# Shaping a nanobody against CTO1 family protein C17G9.12c

A tryptophan projects from a helix in the target, CTO1 family protein C17G9.12c of *Schizosaccharomyces pombe*, and the starting nanobody surrounds it with both loop and framework residues. All structures and binding effects described here are computed predictions, not measurements.

Target sequence: MLYIVDFDETITTYDTIHLLAEAVNKPEEWSVISDKYWQEYLAWREALPHSTTLTSYLPLLGGSRYLEEASIKRIEKSQYFSGLSEGALDNIVQLITLRAGFVEFINALVPDLRVSKTIFHVLSVNWSARVIEQTLLHHTDLTADLLCVHANDFDFDTSTNTTNGRILARNASSLLMNSTDKVREFRRIVQTDAVSSPLNVVYIGDSPTDFGCLQISPISILMRSNQKYYDILSRFEDVQLVDISEFPVQKAVPGKKIIYTCSDWCAIQKAFLA

Starting nanobody: EVQLVESGGGLVQPGGSLRLSCAASGFTVSSNYMSWVRQAPGKGLEWIGRIYTRGSTSYNPSLKSLVTISRDNSKNTLYLQMNSLRAEDTATYYCARSQWYRTGSDYWGQGTTVTVSS

The predicted pose of the binder on its target:
Amino acid sequence: MLYIVDFDETITTYDTIHLLAEAVNKPEEWSVISDKYWQEYLAWREALPHSTTLTSYLPLLGGSRYLEEASIKRIEKSQYFSGLSEGALDNIVQLITLRAGFVEFINALVPDLRVSKTIFHVLSVNWSARVIEQTLLHHTDLTADLLCVHANDFDFDTSTNTTNGRILARNASSLLMNSTDKVREFRRIVQTDAVSSPLNVVYIGDSPTDFGCLQISPISILMRSNQKYYDILSRFEDVQLVDISEFPVQKAVPGKKIIYTCSDWCAIQKAFLA
Amino acid sequence: EVQLVESGGGLVQPGGSLRLSCAASGFTVSSNYMSWVRQAPGKGLEWIGRIYTRGSTSYNPSLKSLVTISRDNSKNTLYLQMNSLRAEDTATYYCARSQWYRTGSDYWGQGTTVTVSS
């Protein structure tokens, strides 16, 4: 099995990106940046046309790229994330809690990871691949050689051993900012890992940034972090939501993408590792 | 289940005051960025303000003197105090759990309607 997994609210119980901003602890400066993004987001959201299919919805989500790029440029220009030590970033790990059953699931997977029967990737629009990696290494039996994180990361000034205020892609061809970027990198991961050892591919995510990957993955799992995301998908004419306890579905509805749903990693473990 | 339920809307005379409430369930308000947004009839969305995880607030400059955002963490509830109301403040008022890097991940209540009329 080739696992490609979202981080925030899929592996974690909560969105973690605000913890990055809080580590800098300049709330007035942060509000200037964050409020500008929110205003641009509101304007973009207002202009979205109605959509009845996931296929037609995904290009609309991709249309957010300009406001995501503008936000990153404002962050970099302001130098908001300049001067963070590795220790400051590692302290954030202690504030992160994991969704029920994840530690048990991943630790049960480690023997197969060591012999390449299974492969595990994280694919995220988060800004710190370091925080993602350290969270997984701290809480699980994973070692760095068994884990690949595809996300954004803070760039470091080697002379000071602190962040320099830039956000760069890590293990990705360019910045990961939206659903379209996740699909691009999903395809790159599958081409690299599935060609030499054809494995069944599973994508696990929770939110609209995952919807592109949920559409194209052979096995797709929605982690139910929010009823709104479930409701969005349930209205699409080309989507069939099925509880993970029914995996594998024997007979799919023609013209519909099966997306399995669950509330925790215990349900995934029962379906795949039992 | 995640829910946001706005209340406290209604008819108010010009110059009056009103306090809106947003009861949240299924997540912790103080662990998220929370916003108030309004939509006047036939108009677009207008951001009112935001409260951050540590309790600091920010406001739309055009409304800053008229509004105050607060929260009660023990009740998991967000508030919007509005003063010196004008006819142009007639709108549906929404609370939202706001996101900025995960497009489409914002959560909204159903809204509460405020009508400012004599």

Numbering is sequential along each chain and follows no antibody scheme. The tryptophan is target W38. Nearby, the binder's CDR2 loop meets target W30, S34 and D35, while CDR3 reaches target W127 and an acidic cluster of E9, D15 and D206. Each step mutates the parent sequence, the best binder so far.

## Step 1: Positions 54 and 105

The variant with R to S at position 54 and S to K at position 105 is predicted to bind far worse. In the parent sequence, R54 in CDR2 touches target E22 and hydrogen-bonds to N25, while S105 in CDR3 bonds through its backbone to target Y229. The variant cannot be placed reliably, so contacts offer no explanation.

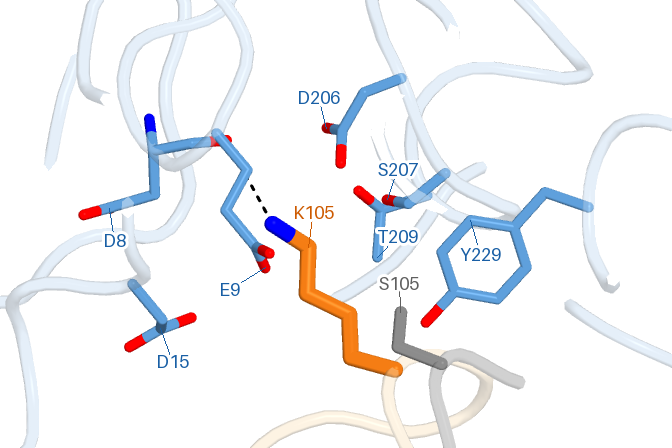
S to K at position 105, with the old side chain gray, the new one orange, and target residues including E9, D206 and Y229 blue. Each close-up shows one of several predicted models, with close polar atoms joined by dashes; some don't hold up in repeat predictions, and the text doesn't count them.

## Step 2: Positions 54, 56 and 98

This variant has R to S at position 54, S to R at position 56 and S to V at position 98, and is computed to destabilize binding. Binder S54 loses the arginine's contacts, R56 reaches target P27, E28 and S31, and V98 in CDR3 lies against target W38 as serine did. Both rejected variants share S54, which makes it a suspect, although neither isolates it.

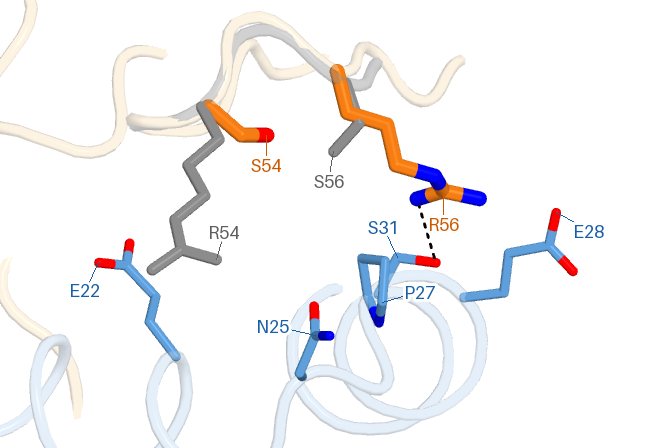
S to R at position 56 and R to S at position 54, near target E22, P27 and E28.

## Step 3: Positions 53 and 107

For T to Q at position 53 with Y to N at position 107, the predicted effect is strongly unfavorable. In the parent sequence, T53 in CDR2 touches target H18 and hydrogen-bonds to E22, and Y107 in CDR3 rests on target N226. No trustworthy model of the new complex emerges, leaving the cause open.

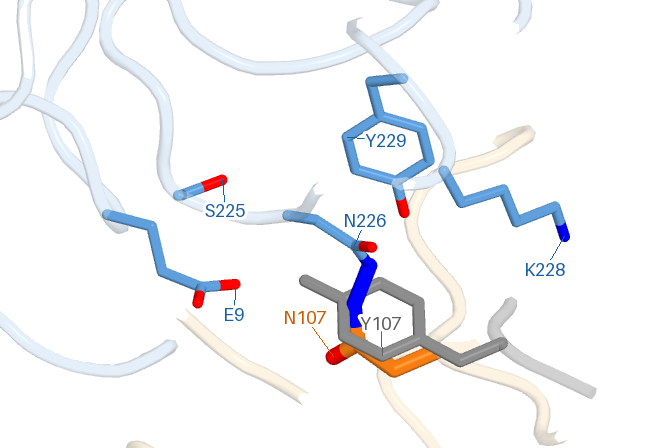
Y to N at position 107, near target N226, K228 and Y229.

## Step 4: Position 100

Once W to V at position 100 is in the sequence, expected affinity is lower. The binder's CDR3 tryptophan spans target I17, H18, W30, Y37 and W127, whereas valine only grazes this patch. With the rest of the loop unchanged, the large ring probably supplies packing that valine cannot. The starting design remains the parent sequence.

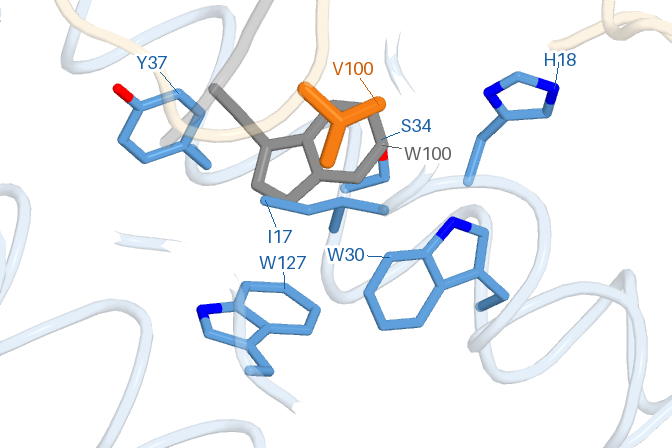
W to V at position 100, among target I17, W30, Y37 and W127.

## Step 5: Positions 56 and 98

Given S to R at position 56 and S to D at position 98, the nanobody is predicted to bind better. Where serine only brushed target P27, binder R56 lies along P27 and E28, forms a salt bridge with E28 and hydrogen-bonds to S31. Binder D98 keeps the contact with target W38.

The charge pair is a tempting explanation, but step 2 also contains R56, so the difference between these variants lies at positions 54 and 98. Both mutations carry forward.

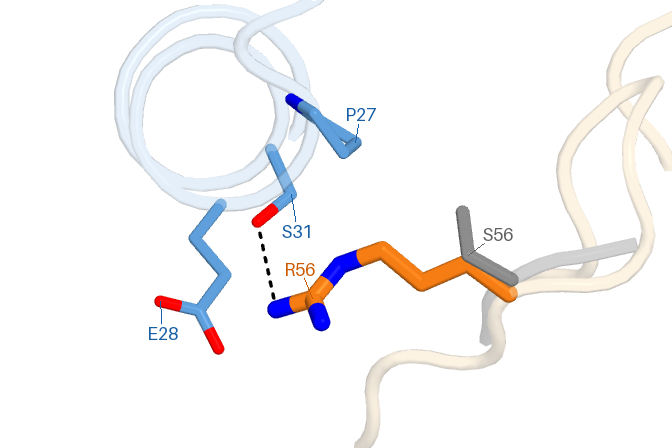
S to R at position 56, beside target P27, E28 and S31.

## Step 6: Positions 58, 100, 106 and 107

Combining S to K at position 58, W to M at position 100, D to M at position 106 and Y to T at position 107 gives much looser modelled binding than the parent sequence.

Binder K58 turns a hydrogen bond with target D35 into a salt bridge, M100 retains much of the tryptophan's packing, and T107 trades packing for a hydrogen bond to target N226. Uncharged M106, however, loses aspartate's salt bridge to target R45 and hydrogen bonds to Y41 and K228. That loss plausibly contributes, and the set is discarded.

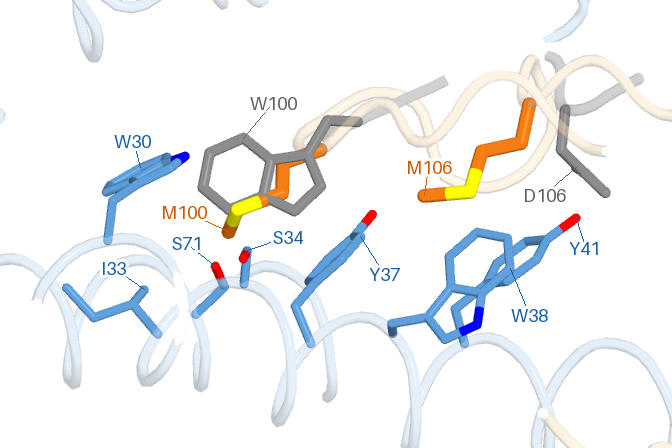
W to M at position 100 and D to M at position 106, near target W30, Y37, W38 and Y41.

## Step 7: Positions 50, 97, 102, 103 and 104

The variant with R to L at position 50, R to Y at positions 97 and 102, T to I at position 103 and G to W at position 104 is predicted to bind far worse. It yields no dependable structure and is dropped.

The mutations remove side chains that pair binder R50 with target D35, R102 with the target's acidic cluster, and T103 with target S64 and E68. Tryptophan in place of glycine may also crowd CDR3.

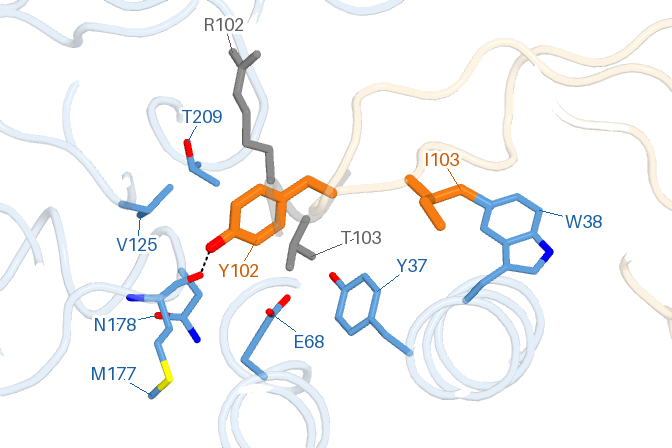
R to Y at position 102 and T to I at position 103, near target Y37, E68 and T209.

## Step 8: Positions 54, 100, 101, 102 and 105

This variant has R to K at position 54, W to V at position 100, Y to L at position 101, R to Y at position 102 and S to K at position 105, and is computed to stabilize binding.

Binder Y102 gives up arginine's salt bridges and settles against target V125 and T209, while K105 now pairs with target E9 and D206. The smaller V100 keeps contact with target I17 and W30, and L101 with target W127. Binder K54 hardly reaches the target.

Lysine 105 seems to inherit the job of balancing the acidic cluster. Both K105 and V100 appeared in rejected variants, suggesting that their value depends on their neighbours. All five mutations carry forward.

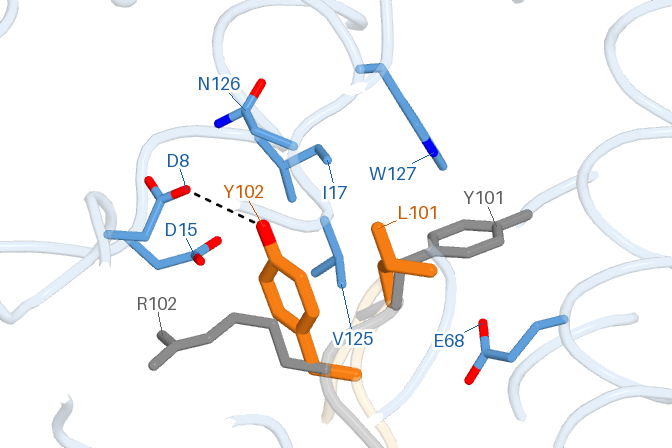
R to Y at position 102 and Y to L at position 101, near target D15, V125 and W127.

## Step 9: Position 53

For T to Y at position 53, the predicted effect is essentially nil. The ring lies against target H18, L19 and E22 but gives up threonine's hydrogen bond to E22. Gains and losses may cancel, and threonine stays.

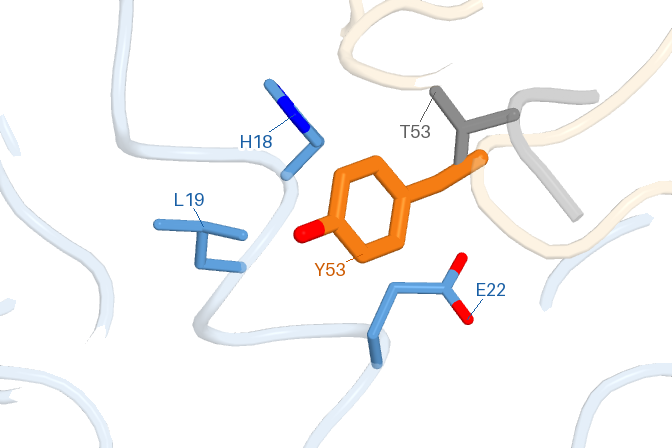
T to Y at position 53, beside target H18, L19 and E22.

## Step 10: Position 102

With Y to F at position 102 in place, expected affinity is about unchanged. The ring leaves target V125, keeps T209, and meets Y41, W44, L61, S64 and E68. A longer list of contacts need not mean a better design, and tyrosine stays.

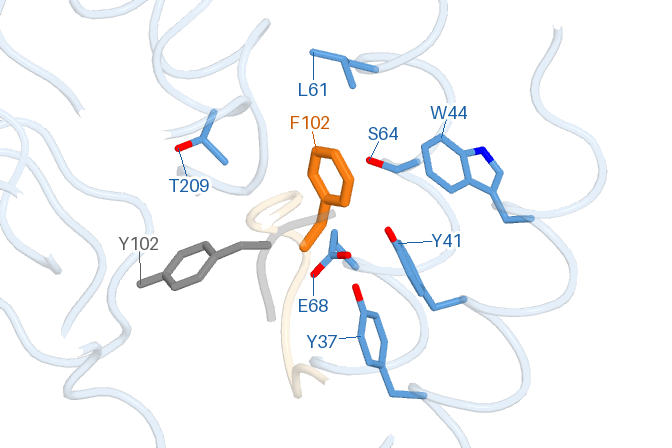
Y to F at position 102, among target Y41, W44, E68 and T209.

## Step 11: Position 101

Given L to A at position 101, the nanobody is predicted to bind slightly better. Alanine still touches target W127, so leucine's bulk appears unnecessary. Elsewhere, binder Y33 and Y52 gain hydrogen bonds to target E22 and S34 respectively, perhaps because the nanobody seats a little differently. Alanine carries forward.

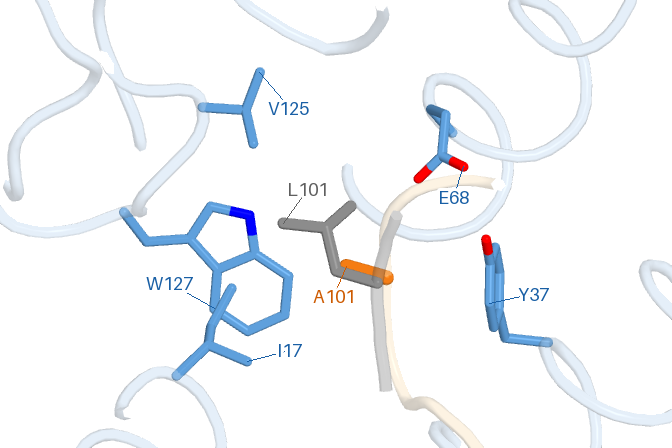
L to A at position 101, near target I17, Y37 and W127.

## Step 12: Positions 98 and 100

Combining D to M at position 98 with V to L at position 100 makes modelled binding much looser. Binder M98 extends from target W38 to L42, and residue 100 moves from target W30 and S34 toward D15 and I17. In CDR1, Y33 and S35 lose hydrogen bonds to target E22, W30 and W38. In this reshaped loop, the larger pair may displace neighbouring contacts. Neither is kept.

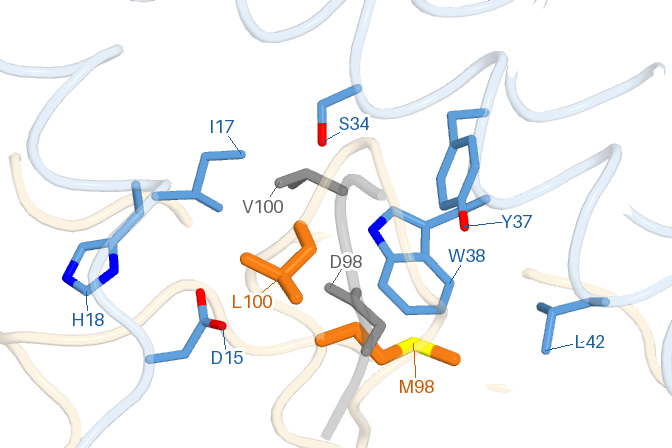
V to L at position 100 and D to M at position 98, near target I17, W38 and L42.

## Step 13: Position 102

Tried with A101 present, Y to F at position 102 is predicted to be inconsequential. Tyrosine here hydrogen-bonds to the backbone of target V125 and N126. Phenylalanine lacks those bonds but nestles against both residues, suggesting that the hydroxyl is dispensable. The parent sequence stands.

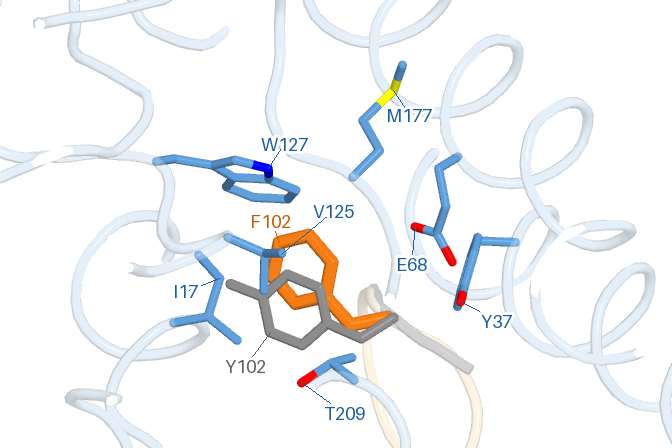
Y to F at position 102, near target I17, V125 and W127.

## Step 14: Position 56

This variant has R to N at position 56 and is computed to be about neutral for binding. Asparagine loses the salt bridge to target E28 and only skims P27, while binder K54 gains contact with target E22. The bridge therefore looks optional, a further reason not to credit step 5 to R56 alone. Arginine stays.

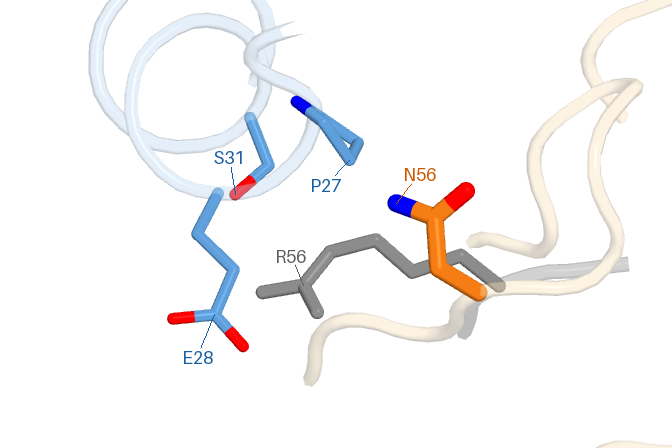
R to N at position 56, beside target P27, E28 and S31.

## What this target asks of a binder

The best design comes from step 11 and is predicted to bind far better than the start. Its new residues are K54, R56, D98, V100, A101, Y102 and K105.

Final nanobody: EVQLVESGGGLVQPGGSLRLSCAASGFTVSSNYMSWVRQAPGKGLEWIGRIYTKGRTSYNPSLKSLVTISRDNSKNTLYLQMNSLRAEDTATYYCARDQVAYTGKDYWGQGTTVTVSS

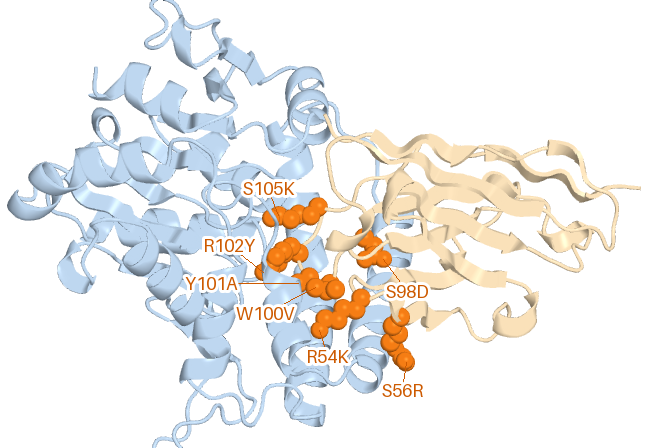
The final complex, with the target pale blue, the binder pale orange and side chains that differ from the start as orange spheres.

The predictions favor enclosing target W38 with binder S35, W47, D98 and W108, and pairing binder R50 with target D35 and binder D106 with target R45 and K228, although none of these is tested alone. They also favor a positive charge facing the target's acidic cluster, best supplied here by K105 alongside an aromatic ring at 102, valine at 100 and alanine at 101. Binder position 53 accepts threonine or tyrosine, and 56 accepts arginine or asparagine.

The predictions disfavor shrinking binder W100 to valine on its own, enlarging positions 98 and 100 together in the final loop, and combinations that strip the charged partners from target D35, R45 or the acidic cluster.